Engineer: The target is a bacterial lipocalin-like domain-containing protein, or one domain of it, and the binder is a 69-residue minibinder.

Target sequence: MKLPLFFLLLVTLSACNEGKSSDTVTEQEAQQDLALKLNGTWEMVGYYNYVNNKITDSFQPNLGYRQVKMYTDQKVMWSKNVPSDSSEWFGYGSYKQDNDELTETLEYGSEMMRRIIEEKHEFKYELVLEKNRFSQIEVDDEGNRLYSENYKRIE

Starting binder: MTFEEIKAILTKRTKGMSPVEIWRMFKGIPPEERAEKVFRSEGVTEELTEQDLKDFVRALQEIIVEKSQ

Here is the predicted structure of the unmutated complex.
């Protein structure tokens, strides 16, 4: 009787590798990603406007337009290139990430940015951070979303 | 348009605003749409030239400088 012996071998193989380790590892990887960091280099991929916390309008970079942000452990630097009107903007300073809040304290920048910094050098945003994307969201005094800068990690 | 006309429109549109408020207002508008949005709101219907867009940026920078003093 050849059939019964072959079926016994198949039963033992199916019990060893079902699902538990994969599901557990997947859940732990998701939990480990909860401590996400801004460290790295990011490029803006979209500008969204909001009404009633819903996106109502969007902008995508066209050819030649670039806005790049870099974060180290404690420092932020960003630059914007707009070839169509020759405007140049950059800023440098420190930052803190605290839950869903991003605070940037700018120290210097391009000429127009320096004049803005003379008035106000601390800027607070709502932060939505993922491993390879983040959103920097301007909110009003009531907490309503106004617009966001949306970034993809490039480094 | 002339530079003086562009600057007059921007001065009217930014009346009572600080440099930070002006900067924040334009951050929410795509760069290529900023001049058109301002001019359409002031009743300008003509096509904007490349020079008009450059003059818009320069006029805005002058206004920010003036408000910073």

Where is the site?

Analyst: It spans target strands bearing Tyr47, Phe59, Trp89, Phe123 and Glu138, a helical stretch from Met112 to Glu119, and nearby loops. All structures and binding outcomes here are computed estimates, not measurements.

Engineer: Is the first round, F26Q/S41E, likely to make the binder stickier?

Analyst: Yes, it is predicted to be far stickier. Neither position, in binder helices 2 and 3, holds a steady target contact before or after. Elsewhere, binder Arg24 and Lys27 gain backbone hydrogen bonds with target Tyr47 and Tyr65, so the benefit may be indirect. Neither edit can be credited alone, and both enter the incumbent, the best design so far.

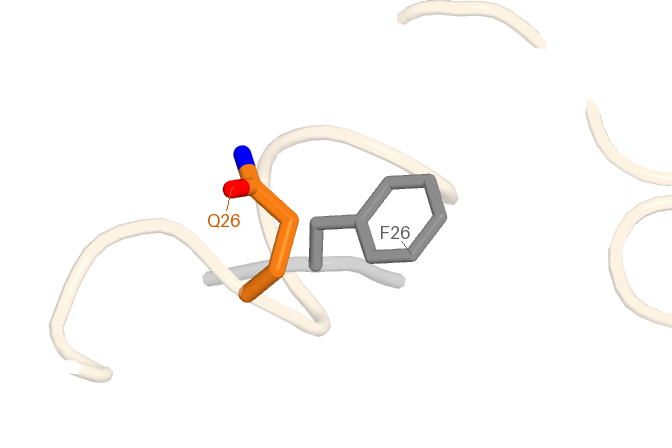
F26Q, with the old side chain gray and the new orange; target residues, blue in close-ups, are too distant to appear. Dashes in these pictures mark polar contacts in a single prediction; a bond that most other predictions lack is treated as absent in the text.

Engineer: What's the verdict on Q61D, in helix 4?

Analyst: Favourable: predicted binding improves. Like glutamine, aspartate rests against target Met112, but it adds a hydrogen bond to target Ser87. That bond plausibly outweighs having the target's negative Asp85 nearby. Q61D joins the incumbent.

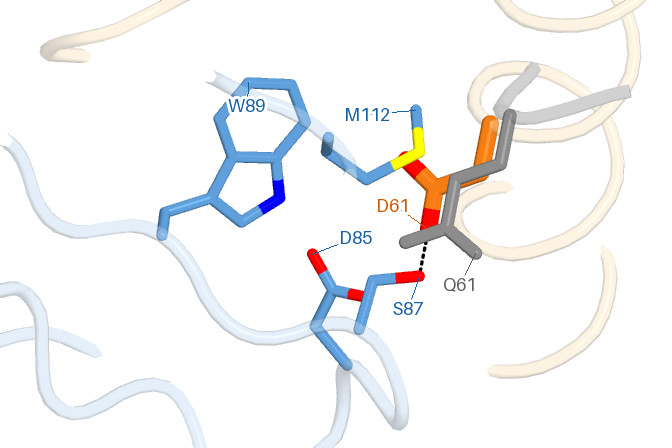
Q61D beside target Asp85, Ser87, Trp89 and Met112.

Engineer: How does predicted affinity change with K27R, in helix 2?

Analyst: It holds about steady. Arginine keeps lysine's salt bridge to target Glu149 and hydrogen bond to target Tyr125, while extra packing against target Tyr47 brings no clear gain. Either positive side chain seems to serve, and the incumbent keeps lysine.

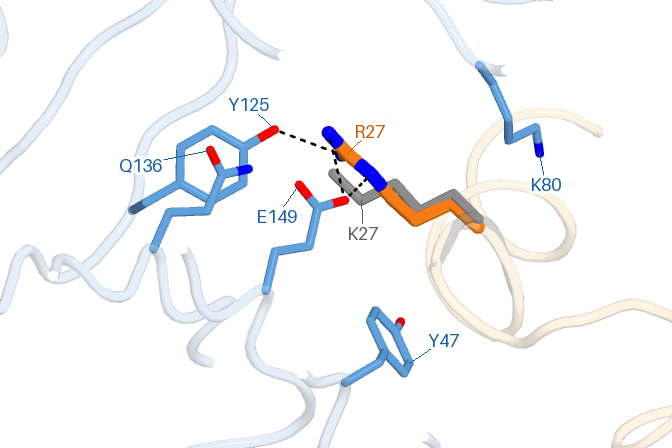
K27R among target Tyr47, Lys80, Tyr125 and Glu149.

Engineer: Is K54I, in helix 4, likely to tighten binding?

Analyst: No, binding is expected to loosen. Lysine only grazes target Ser84, and isoleucine only grazes Ser84 and Asp85, while binder Leu53 loses its contact with that serine. A greasy side chain may suit this polar loop poorly, though such faint contacts explain little.

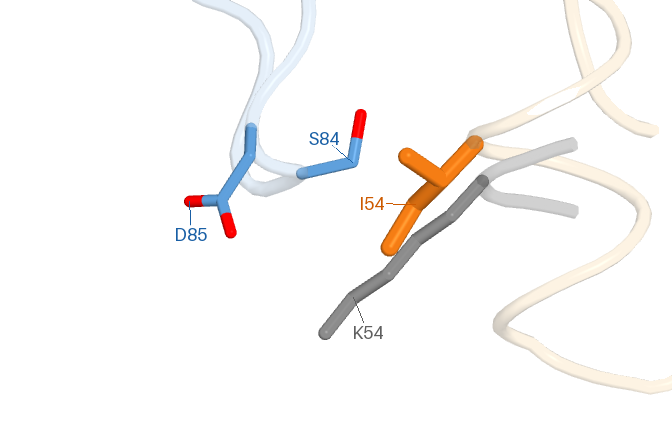
K54I near target Ser84 and Asp85.

Engineer: What's the verdict on S18Y, in the loop before helix 2?

Analyst: Unfavourable, with much weaker predicted binding. Serine hydrogen-bonds to target Glu119, and a bulky ring may not fit in its place. The variant has no reliable modelled placement, so its contacts are unknown.

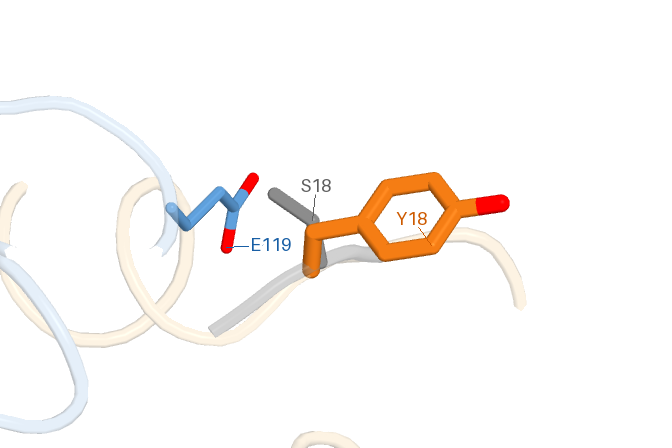
S18Y overlaid on the earlier design's pose, with target Glu119.

Engineer: Describe the change in predicted affinity from S68W, near the end of helix 4.

Analyst: Predicted affinity falls sharply. Serine forms a hydrogen bond with target Arg115. Tryptophan could crowd that helix of the target, but the variant's position is too uncertain to tell.

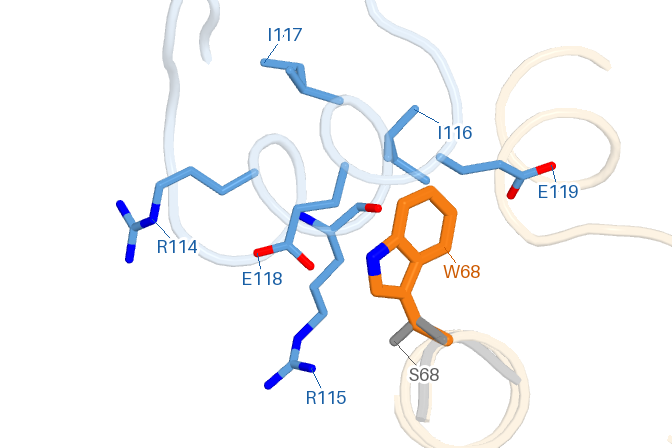
S68W overlaid on the earlier design's pose, with target Arg114 through Glu119.

Engineer: Is P19L/V20R, at the start of helix 2, likely to make the binder stickier?

Analyst: No, it is predicted to be far less sticky. In the incumbent, proline brushes target Ile116 and Glu119, while valine lies against Glu119 and Lys120, with a backbone hydrogen bond to the former. Arginine might repel that lysine, or losing proline might alter the helix start. No dependable complex emerges, and the edits aren't separated.

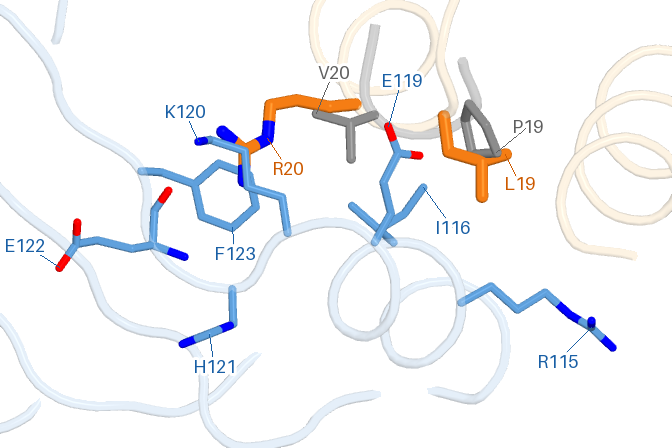
P19L/V20R overlaid on the earlier design's pose, with target Ile116, Glu119 and Lys120.

Engineer: What's the verdict on D61H?

Analyst: Unfavourable, with weaker computed binding. Histidine keeps the contact with target Met112 and reaches Trp89, but gives up the hydrogen bond to Ser87. Added packing apparently doesn't repay that loss.

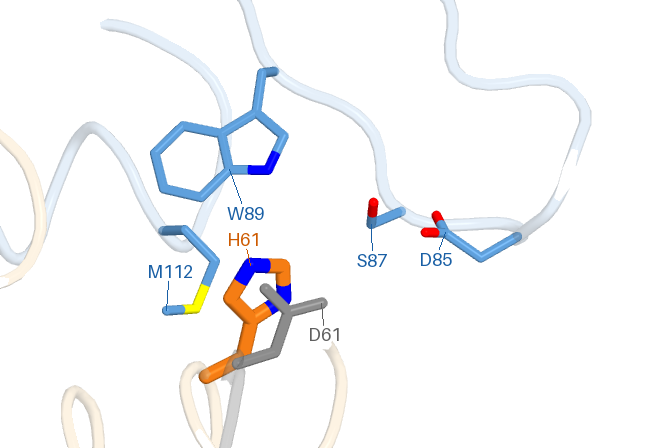
D61H beside target Asp85, Ser87, Trp89 and Met112.

Engineer: What happens to predicted affinity with G28N/E33G?

Analyst: It falls steeply. In the binder's loop after helix 2, glycine only skims the target, whereas asparagine meets target Tyr147. In helix 3, replacing glutamate with glycine removes most of the contact with target Phe59. The loop may need glycine's flexibility, and the helix may suffer from it, so either edit could be responsible.

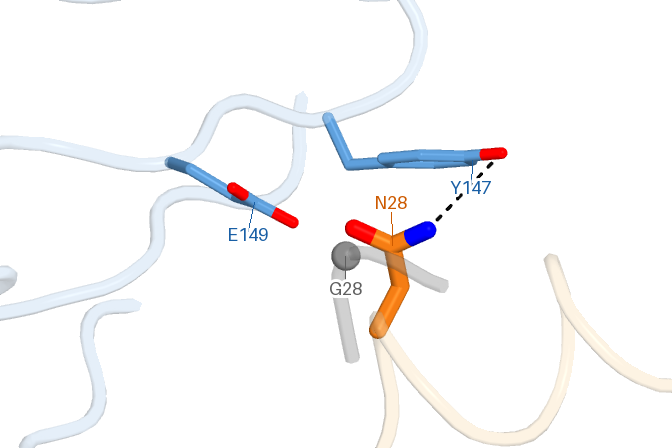
G28N with target Tyr147 and Glu149, the old binder overlaid on the new pose.

Engineer: Is S68E likely to strengthen the grip?

Analyst: No, the modelled grip is much weaker. Glutamate might seem a natural partner for target Arg115, to which serine hydrogen-bonds, yet the variant cannot be placed with any certainty. Since tryptophan also fares badly, this spot may need a small side chain more than a complementary charge.

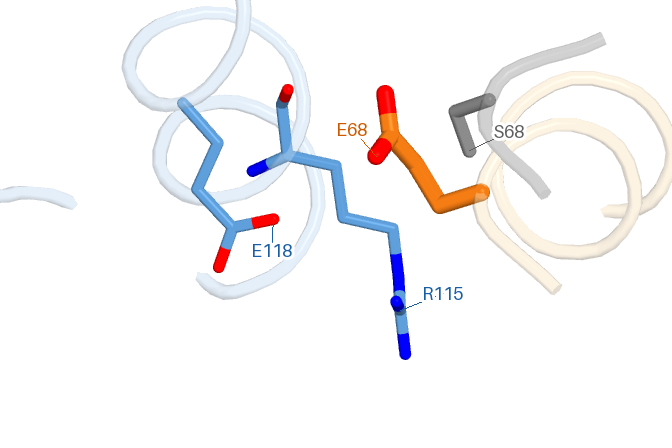
S68E near target Arg115 and Glu118.

Engineer: What's the verdict on K37N, in helix 3?

Analyst: Unfavourable, with far weaker predicted binding. Lysine lies against target Phe59, while asparagine makes no lasting contact, and binder Lys27 loses its hydrogen bond to target Tyr125. Lysine's long hydrocarbon stem probably covers the ring in a way that short, polar asparagine cannot.

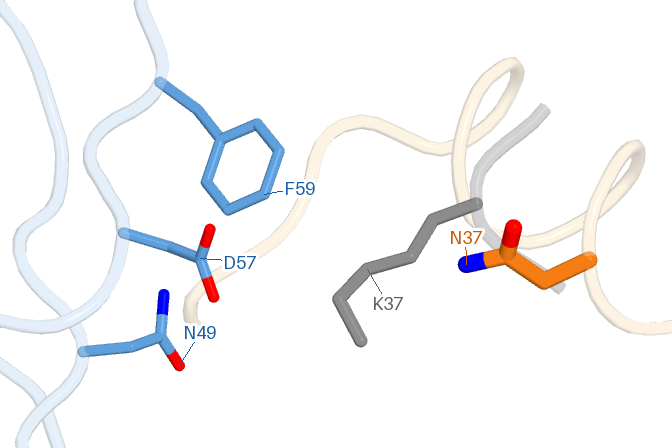
K37N near target Asn49, Asp57 and Phe59.

Engineer: Describe the change in predicted affinity from V20N/R24K, both in helix 2.

Analyst: Predicted affinity drops a long way. In the incumbent, valine sits against target Glu119 and Lys120, and arginine forms a salt bridge with target Glu138. Asparagine is more polar than valine, and lysine keeps arginine's charge but has less reach and fewer ways to hydrogen-bond. Either could matter, but the modelled complex is too doubtful to show which contacts survive.

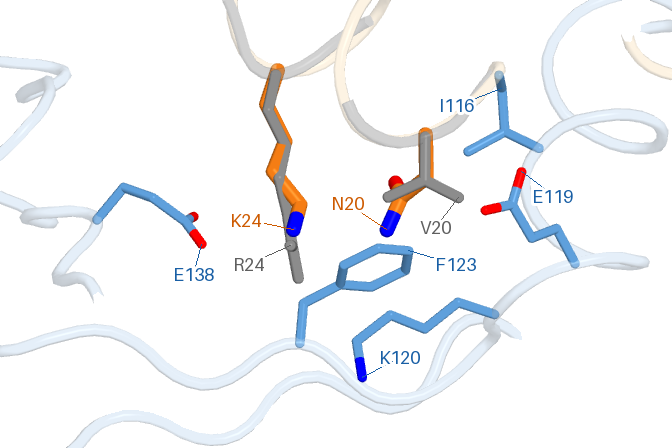
V20N/R24K overlaid on the earlier design's pose, with target Glu119, Lys120 and Glu138.

Engineer: Is D61A likely to make the binder stickier?

Analyst: No, it is expected to be much less sticky. Alanine still touches target Met112 and removes the like charge beside target Asp85, but it cannot hydrogen-bond to Ser87. Glutamine, histidine and alanine all lack that bond and all trail aspartate, which suggests the bond is what sets aspartate apart.

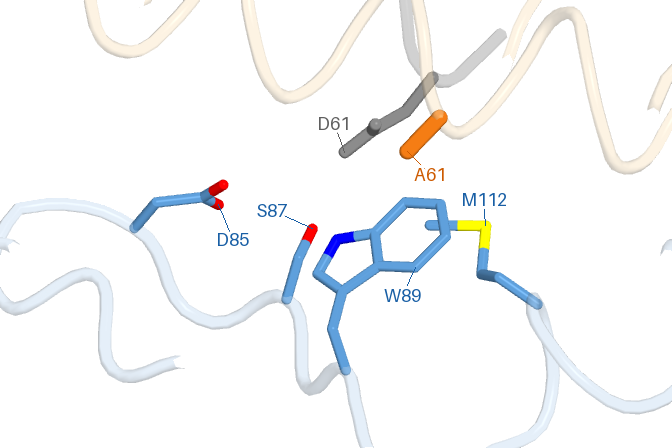
D61A beside target Asp85, Ser87, Trp89 and Met112.

Engineer: What's the verdict on R34L, in helix 3?

Analyst: Favourable: computed binding improves. Neither arginine nor leucine keeps a consistent contact with the target here, and binder Lys27 even loses its hydrogen bond to target Tyr125, so the contacts don't explain the gain. Leucine might steady the binder's own fold. R34L is carried into the incumbent.

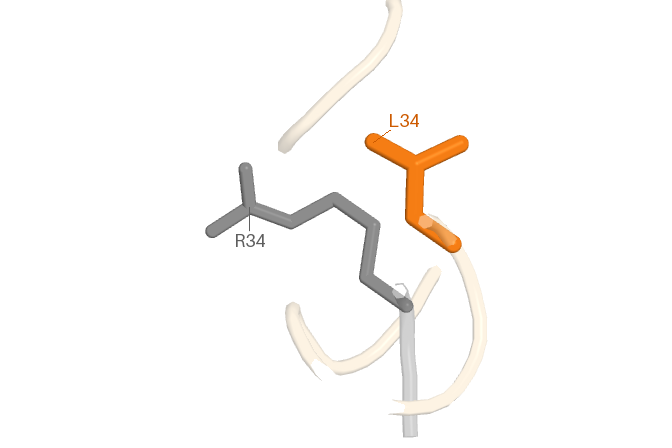
R34L, with no target residue near enough to be drawn.

Engineer: How does predicted affinity respond to W23V, in helix 2?

Analyst: It falls sharply. Tryptophan nestles among target Trp78, Trp89, Met113, Ile116 and Phe123, a hydrophobic pocket between the strands and the helix. Valine is greasy too, but probably far too small to span it, and the variant has no trustworthy placement.

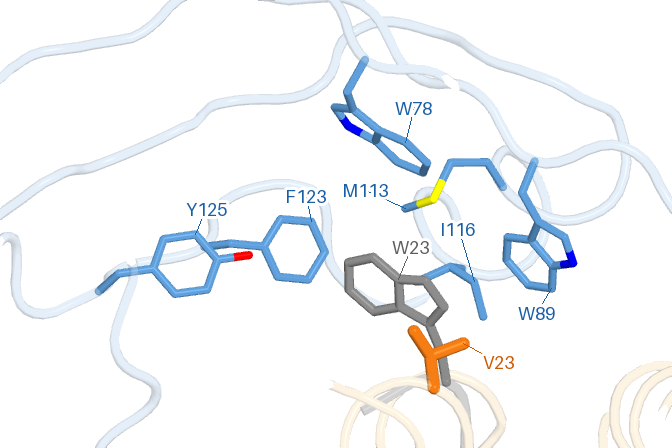
W23V overlaid on the earlier design's pose, with target Trp78, Trp89, Met113, Ile116 and Phe123.

Engineer: Is I29W, in the loop after helix 2, likely to tighten binding?

Analyst: No, predicted binding is weaker. Tryptophan keeps isoleucine's contact with target Phe59 and adds Tyr47, and binder Lys37 gains a salt bridge to target Asp57. However, binder Ser18 and Val20 lose their hydrogen bonds to target Glu119, and binder Ser68 loses its bond to target Arg115. The larger ring may shift the binder, gaining on the strands at a greater cost along the target's helix.

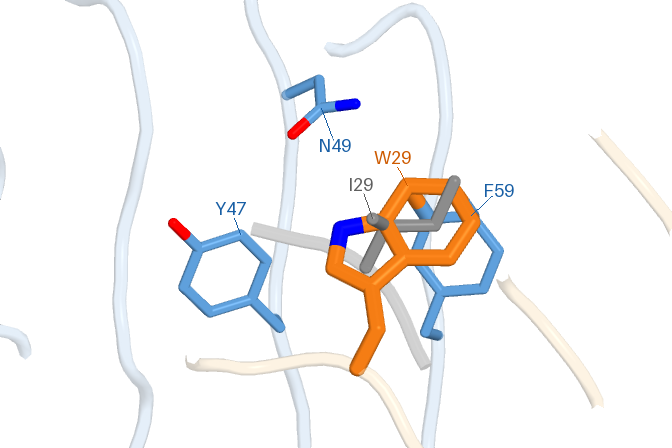
I29W near target Tyr47, Asn49 and Phe59.

Engineer: What's the verdict on the round with W23Y/P30S?

Analyst: Unfavourable, with much weaker modelled binding. Tyrosine still meets target Trp89, Met113 and Ile116, but no longer reaches Trp78 or Phe123. In the binder's loop, serine trades proline's packing against target Tyr47 and Phe59 for a hydrogen bond to target Asn62. Both edits give up contact with aromatic rings, so both may contribute.

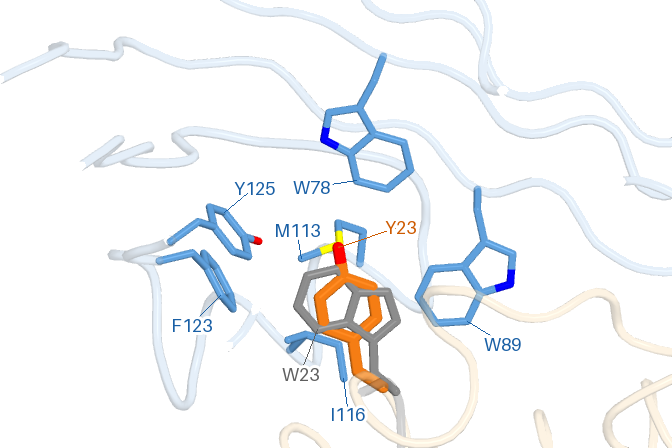
W23Y among target Trp78, Trp89, Met113, Ile116 and Phe123.

Engineer: Which design ranks best overall?

Analyst: The one carrying F26Q/R34L/S41E/Q61D, which is predicted to bind far better than the start.

Final binder: MTFEEIKAILTKRTKGMSPVEIWRMQKGIPPEELAEKVFREEGVTEELTEQDLKDFVRALDEIIVEKSQ

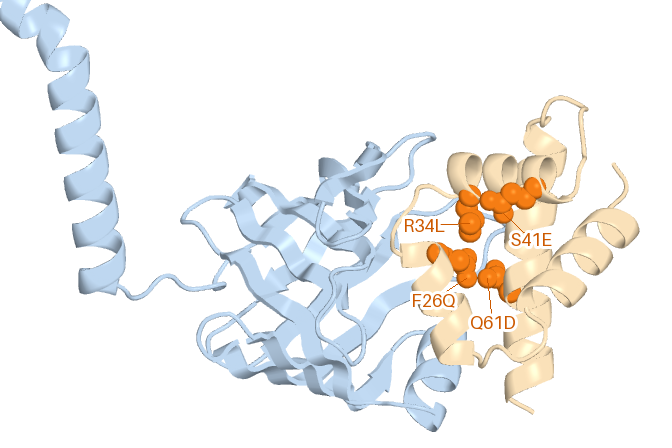
The whole final complex, with the target pale blue, the binder pale orange and the side chains that differ from the start as orange spheres.

Engineer: So what does this target want from a binder?

Analyst: The predictions favour a large aromatic anchor, binder Trp23, in the hydrophobic pocket. Beside it, they favour positive side chains facing target Glu138 and Glu149: arginine at binder position 24, and lysine or arginine at 27. Short polar side chains suit the edges, with binder Ser18, Asp61 and Ser68 hydrogen-bonding to target Glu119, Ser87 and Arg115, respectively.

They also favour keeping binder Val20 against target Glu119 and Lys120, the compact loop from Gly28 to Pro30, and the long side chains of Glu33 and Lys37 near target Phe59, although several of those positions change only in pairs. Away from direct contact, leucine at 34 and the Gln26 and Glu41 pair are preferred.

The things to avoid are larger side chains at 18, 29 and 68, a smaller one at 23, isoleucine at 54, and anything at 61 that gives up the bond to target Ser87. An added contact is not enough by itself, since several variants gain one and still have weaker predicted binding.